Client: This site mixes greasy and charged side chains across helices and loops, so a binder has to cover the grease without burying an unpartnered charge. The target is an HTH cro/C1-type domain-containing protein from Pseudomonadota, possibly just one domain of it.

The target sequence is: MHLRLIMEIHDKIRVMREINQWSQEDMAEKLDMSPTGYAKIEHGKTNLTIEKLKQIAQIFNIDVVELIASQDKSFFFSIGDNTNNHNYIVPNQALAMENEKLRLLLEAKENEIGALKEIITLLKSQAK

The starting minibinder, 63 residues long, is: DLIERIEKLIKLKEKIIDSYISGRRKYKNEPNERQQADYNFDFALRIVRRKMRQLEEELKEEQ

This is the structural model for those sequences.
Amino acid sequence: MHLRLIMEIHDKIRVMREINQWSQEDMAEKLDMSPTGYAKIEHGKTNLTIEKLKQIAQIFNIDVVELIASQDKSFFFSIGDNTNNHNYIVPNQALAMENEKLRLLLEAKENEIGALKEIITLLKSQAK
Amino acid sequence: DLIERIEKLIKLKEKIIDSYISGRRKYKNEPNERQQADYNFDFALRIVRRKMRQLEEELKEEQ
């Protein structure tokens, strides 16, 4: 998976497809288009209409505003979008203590992942 | 199949976290780029968490 530090709409579409573990062919089928046509979307070579963006957002079960939104959210706020709680979005901007909290969160997540892997191993033995 | 999908999603979550930490370090003195990295991380994690919940619920229903 390639996570860009600056994501355009087509990058978000690719990331969401990969997280859902769908192939480009799977996505093309969901959109009723050719795989080549879909590949152009993910490479930023197609101008997406608002209708196509709504279709894509619906497939991913997200708000189309989330798909369109970027660091330049002021554009959508000037249009009167009330669904985004941006006051809660940027928790980690200034403090060295934030880096230590991130390290602790990572350790907790690593332990959680380990426990999940053990559960998965047990379930695989039961599935046989 | 479902268990394998969960395993792959866990590995993807680890890559997202690693990419975020790297971005926070790389852009330590660049507030706009750090804000973008924070936004991208939050976006990716929300989608991963939602997909993980879906897979875990499907796993419970098969039990």

Consultant: The structures and binding effects here are model predictions, and experiments might show otherwise. The starting binder has no reliable placement on the target. Each mutant is built on the running best and compared with it.

Client: Is binding diminished by swapping R to Y at position 49?

Consultant: No, predicted binding is about the same. Trading a charge for an aromatic ring in the second helix leaves the binder without a dependable pose, so there are no contacts to interpret. The start remains the running best.

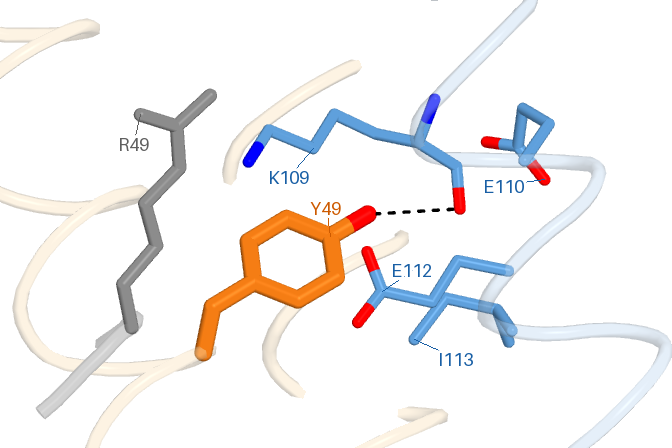
R to Y at position 49 near target K109, E110, E112 and I113, with the old side chain gray, the new one orange and target residues blue. The close-ups each come from a single predicted structure, whose polar contacts are dashed; the text follows the consensus of the predictions, so the two can differ.

Client: Is binding lost with A to I at position 37 and K to R at position 51?

Consultant: No, the prediction is a gain, and this becomes the running best. The binder now settles, with its I37 against target L5 and its R51 against target I19 and N20. The larger greasy side chain plausibly helps cover that leucine, but the swaps come together, so neither gets sole credit.

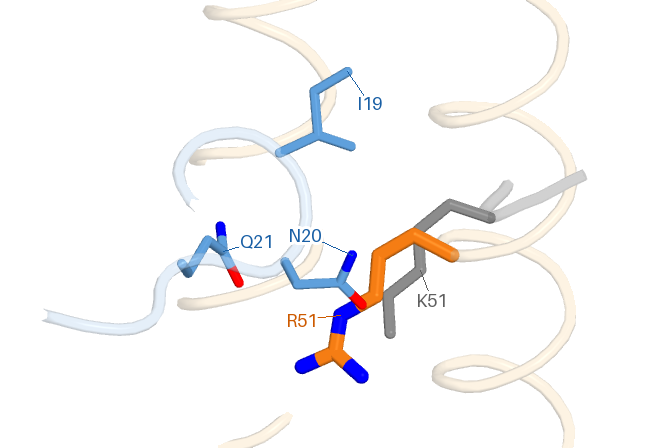
K to R at position 51, with target I19, N20 and Q21.

Client: Do I to V at position 16 and K to F at position 28 make it stickier?

Consultant: No, less sticky in the model, so both are dropped. Binder I16 rests on target M1 and L3, while the binder's loop residue K28 only grazes target L95. The mutant has no trustworthy pose. Valine may be too short for that greasy patch, though the loop swap could also be responsible.

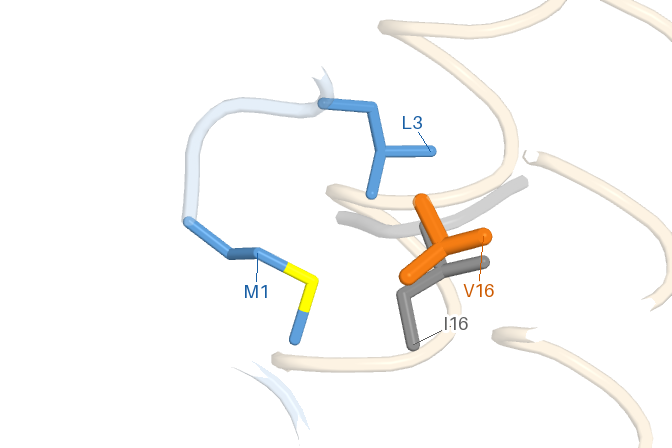
I to V at position 16, with target M1 and L3.

Client: Is binding preserved, improved or reduced following G to D at position 23 and Q to A at position 35?

Consultant: Improved, by prediction, and both carry forward. Neither position touches the target consistently before or after, and binder Y27 and R51 lose their packing on target L5 and I19, respectively. The contacts don't explain the gain. Steadier helices are one possibility, since glycine favors a helix poorly and alanine favors it well.

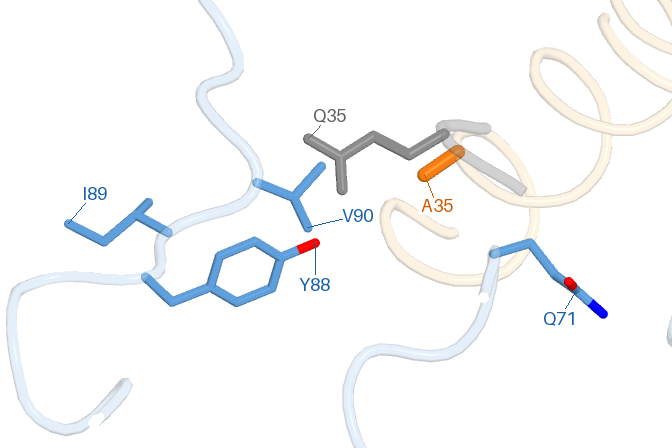
Q to A at position 35, with target Q71, Y88, I89 and V90.

Client: Is binding diminished with R to S at position 51 and E to Q at position 62?

Consultant: No, it is computed to be undiminished, and the running best stands. Binder R51 packs against target N20 and hydrogen-bonds to its backbone, whereas serine only brushes target I19. Binder position 62 makes no lasting contact either way. The pose moves, and gains such as binder R5 bonding to target Q21 may offset the losses.

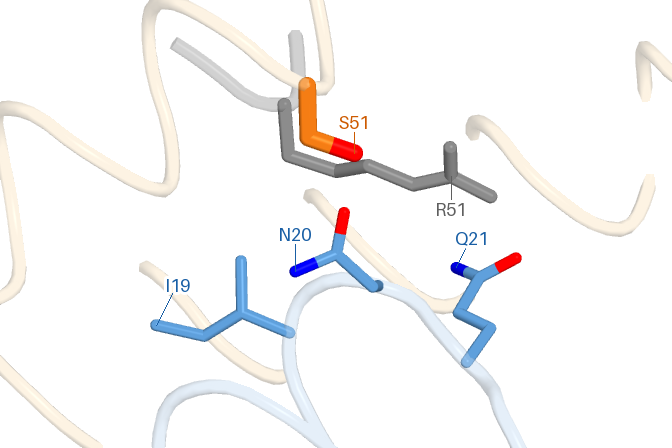
R to S at position 51, with target I19, N20 and Q21.

Client: Is binding lost with I to T at position 3?

Consultant: No, the model has it preserved, and the swap isn't kept. Binder I3 lies against target L123, while the smaller, more polar threonine finds no stable partner. The pose shifts and binder R24 loses its salt bridge to target E98, so both contacts look dispensable here.

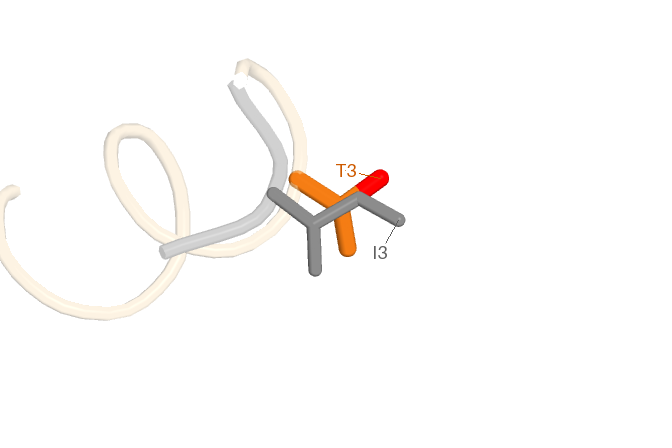
I to T at position 3, with the old binder laid onto the new pose and no target residue near enough to draw.

Client: Do S to A at position 19 and Q to I at position 36 make it stickier?

Consultant: Yes, predicted stickier, giving a new running best. Binder A19 meets target L3, where serine had no regular contact. Binder Q36 lay on target L5, and its replacement reaches target I6 and F76. The binder repositions, bringing its I16 onto target L3, its Y20 onto target L5, and its D23 into a hydrogen bond with that leucine's backbone. A few contacts go, but the less polar pair seems to suit the target's greasy N-terminal loop.

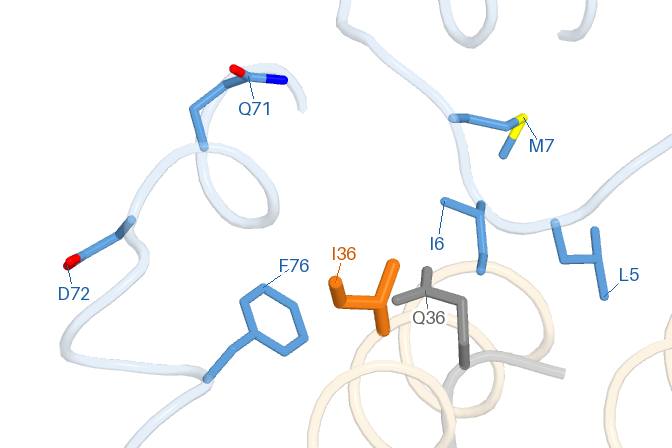
Q to I at position 36, with target L5, I6, M7, Q71, D72 and F76.

Client: What follows from I to Y at position 16: preserved, improved or reduced binding?

Consultant: Reduced, the model says, so isoleucine stays. Tyrosine keeps the contact with target L3 and adds target V15 and I19. However, binder R51 loses a hydrogen bond to target Q21, and binder M52 leaves target L116. The bulky ring may gain local contacts at the expense of the wider fit.

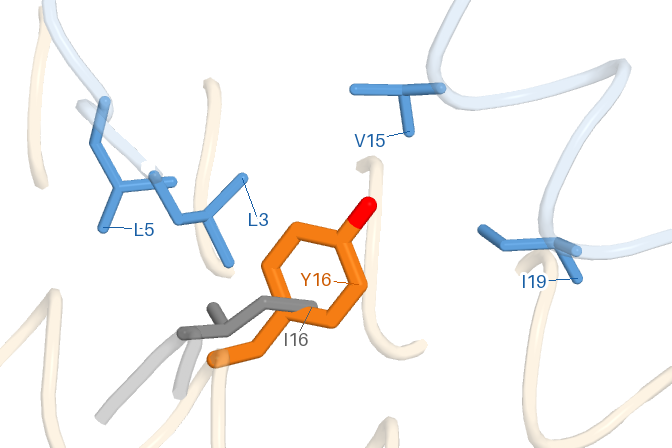
I to Y at position 16, with target L3, L5, V15 and I19.

Client: Is binding diminished in the mutant with I to M at position 47?

Consultant: No, predicted binding is enhanced, and this is now the running best. Binder I47 packs against target I19, while methionine also reaches target M16 and I62. Binder L12 picks up target E18, although binder I36 leaves target F76. A greasy side chain that doesn't branch next to the backbone probably fits this patch more easily.

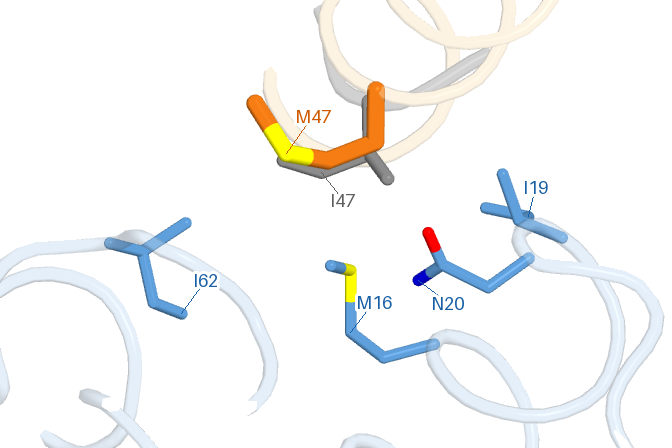
I to M at position 47, with target M16, I19, N20 and I62.

Client: Is binding lost with D to E at position 18 and V to T at position 48?

Consultant: No, it's expected to hold level, and neither swap is adopted. Neither acid at binder position 18 engages the target steadily. Binder V48 sits against target I19, which the similarly shaped but polar threonine only skims. That contact appears to matter little.

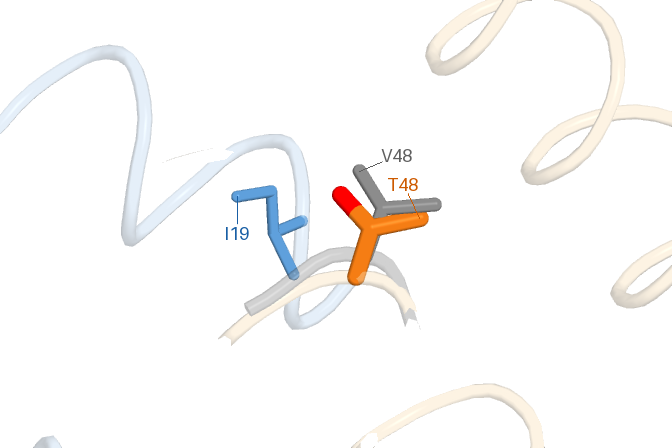
V to T at position 48, with target I19.

Client: Do D to S at position 1 and I to F at position 10 make it stickier?

Consultant: No, about equally sticky as modelled, so the running best is unchanged. Binder position 1 has no persistent contact either way. Binder I10 lies on target L116, K117 and I120, while phenylalanine meets target E112, A115 and L116 in a shifted pose. Binder K13 loses its salt bridge to target E112. The target helix seems able to accept the ring in another arrangement.

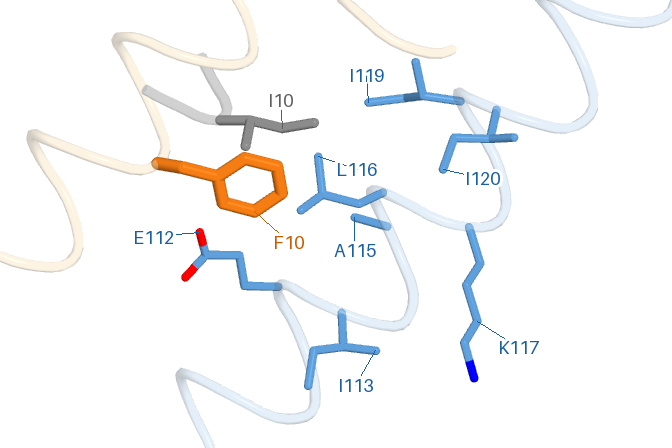
I to F at position 10, with target E112, I113, A115, L116, K117, I119 and I120.

Client: Is binding preserved, improved or reduced following Y to F at position 27?

Consultant: Preserved, in the prediction, and tyrosine is retained. Either ring packs against target I6, suggesting the hydroxyl is unnecessary. Binder E7 loses its contacts with target I120 and K124 at no evident cost.

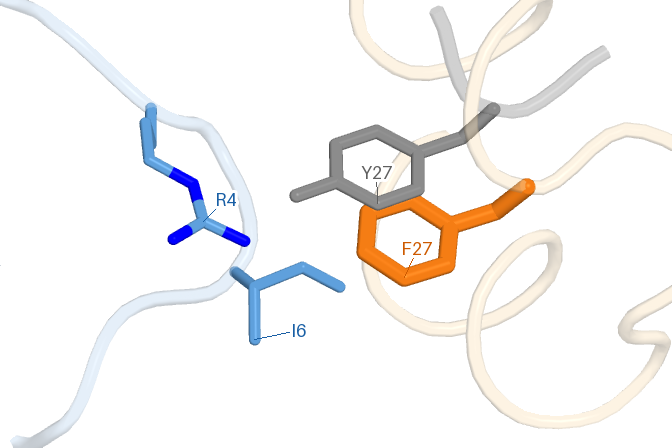
Y to F at position 27, with target R4 and I6.

Client: Is binding diminished with I to R at position 17 and D to L at position 42?

Consultant: Yes, predicted binding is greatly diminished, and both are discarded. Binder I17 lightly touches target L106, K109 and I113, and binder D42 has no steady partner. The mutant has no credible pose. Arginine may sit badly among greasy residues and a positive lysine, but its effect can't be separated from the other swap's.

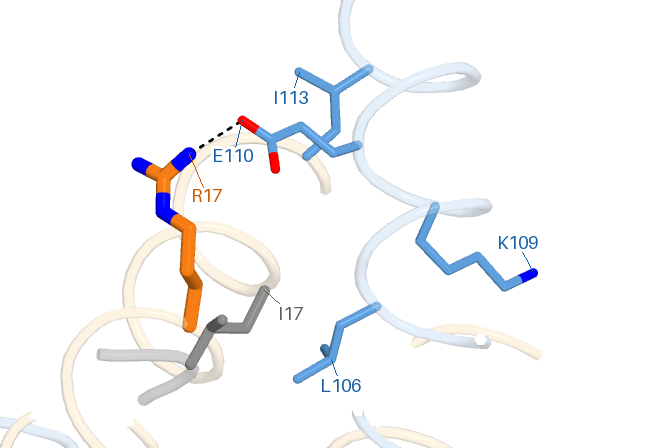
I to R at position 17, with target L106, K109, E110 and I113.

Client: Is binding lost with I to F at position 10, now paired with L to R at position 12?

Consultant: Yes, computed binding declines steeply, so the running best stays. Binder R12 keeps leucine's contacts with target E18 and I19 and adds a salt bridge to that glutamate. Yet the pose shifts: binder F10 meets target N111, E112 and A115, and binder I6 and E7 leave target I120. Since phenylalanine is tolerated in the earlier pairing, suspicion falls on the arginine or the combination.

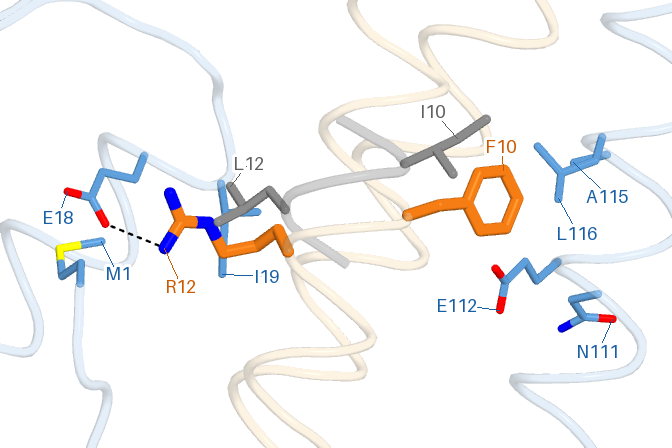
I to F at position 10 and L to R at position 12, with target M1, E18, I19, N111, E112, A115 and L116.

Client: Does D to W at position 23 make it stickier?

Consultant: No, it is predicted to be far less sticky and is set aside. Tryptophan spreads over target L3, R4 and L5 but gives up aspartate's hydrogen bond to the target L5 backbone. Binder A19 also leaves target L3, and binder Y20 leaves target L5. The large ring likely disturbs how the loop lies against the binder.

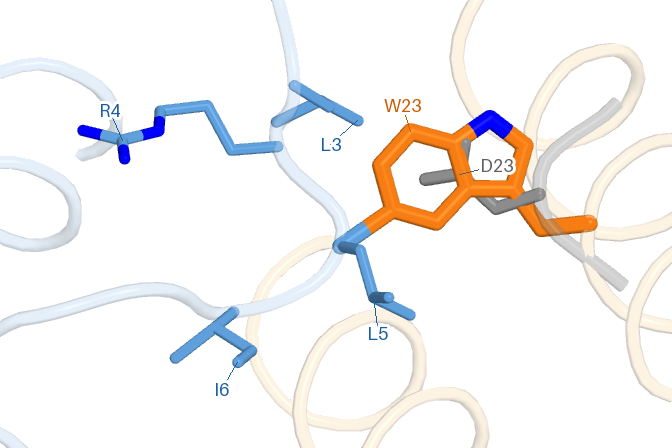
D to W at position 23, with target L3, R4, L5 and I6.

Client: Is binding preserved, improved or reduced following D to I at position 23 and E to M at position 33?

Consultant: Reduced, according to the model, and neither carries forward. Binder I23 leans on target R4 and cannot make aspartate's hydrogen bond. Binder M33 touches target I6 as glutamate did, while binder I36 loses that contact. The missing bond is a suspect shared with the tryptophan mutant, though methionine may contribute.

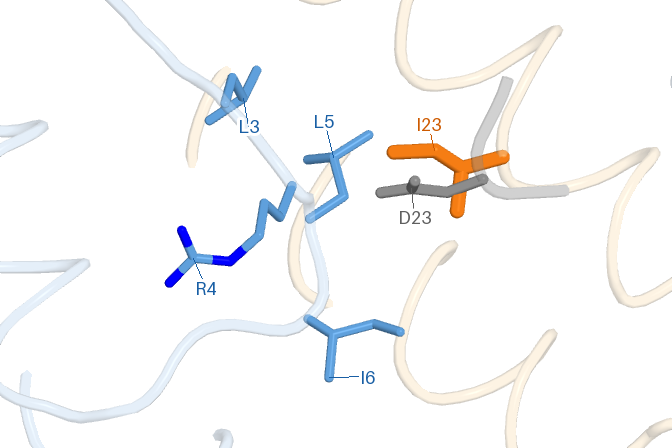
D to I at position 23, with target L3, R4, L5 and I6.

Client: Is binding diminished by M to L at position 47?

Consultant: No, it's modelled as undiminished, and methionine stays. Leucine keeps target M16 and I19 but misses target I62. Binder Y27 gains a hydrogen bond to target R4, and binder R49 loses a salt bridge to target E112. Leucine also branches farther out than isoleucine, so that shape, or reaching target M16, may matter more than touching target I62.

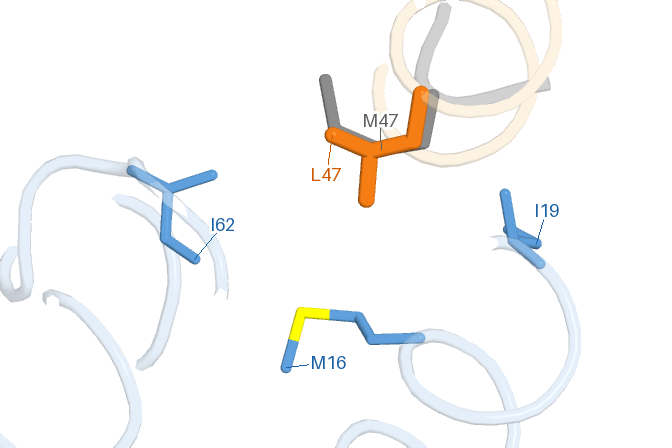
M to L at position 47, with target M16, I19 and I62.

Client: Is binding lost with K to I at position 13 and Y to L at position 20?

Consultant: Yes, predicted binding declines, and both are rejected. Binder I13 still touches target I113 and avoids lysine's like-charge encounter with target K109, but it forfeits the salt bridge to target E112. Binder L20 keeps tyrosine's partners, target L5 and L102. The smaller side chain at 20 or the lost charge could be responsible, though that bridge disappears harmlessly in another mutant.

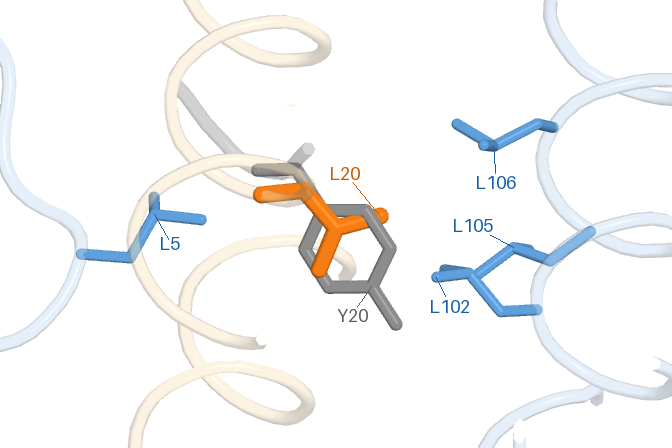
Y to L at position 20, with target L5, L102, L105 and L106.

Client: Which design comes out best overall?

Consultant: The mutant that introduces methionine at position 47. It also carries binder A19, D23, A35, I36, I37 and R51. Its predicted binding is far better than the start's, and its modelled interface is confident.

Its sequence is: DLIERIEKLIKLKEKIIDAYISDRRKYKNEPNERAIIDYNFDFALRMVRRRMRQLEEELKEEQ

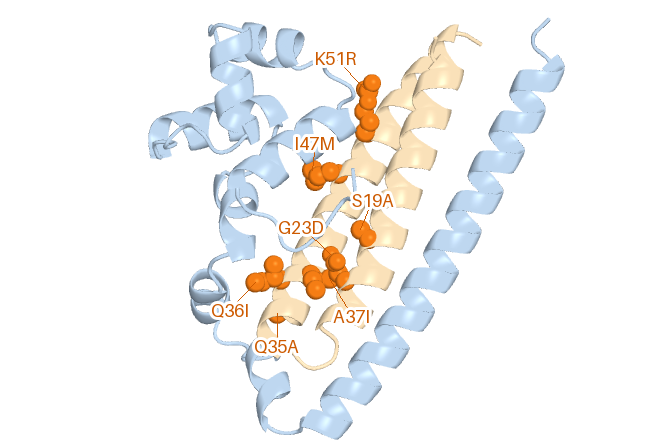
The whole final complex, with the target pale blue, the binder pale orange and side chains that differ from the start as orange spheres.

Client: What does this target want from a binder?

Consultant: The predictions favor well-fitted greasy side chains in three areas. On the target's N-terminal loop, binder I16 and A19 cover target L3, while binder Y20, Y27, I36 and I37 cover target L5 and I6. Among them, binder position 23 does best of those tried as aspartate, bonded to the loop's backbone. On the patch around target M16 and I19, binder position 47 favors methionine or leucine over isoleucine, with binder F43 and L12 also packing in that area. Along the target's long helix, binder I6, I10 and I21 supply nonpolar contact, flanked by salt bridges, some of which seem expendable.

Binder positions 3, 27, 48 and 51 tolerate the substitutions tried. The predictions argue against bulky rings at binder positions 16 and 23 and, less certainly because those swaps come in pairs, against arginine at 12 or 17. An added contact or salt bridge is a poor bargain if it unseats the rest of the interface.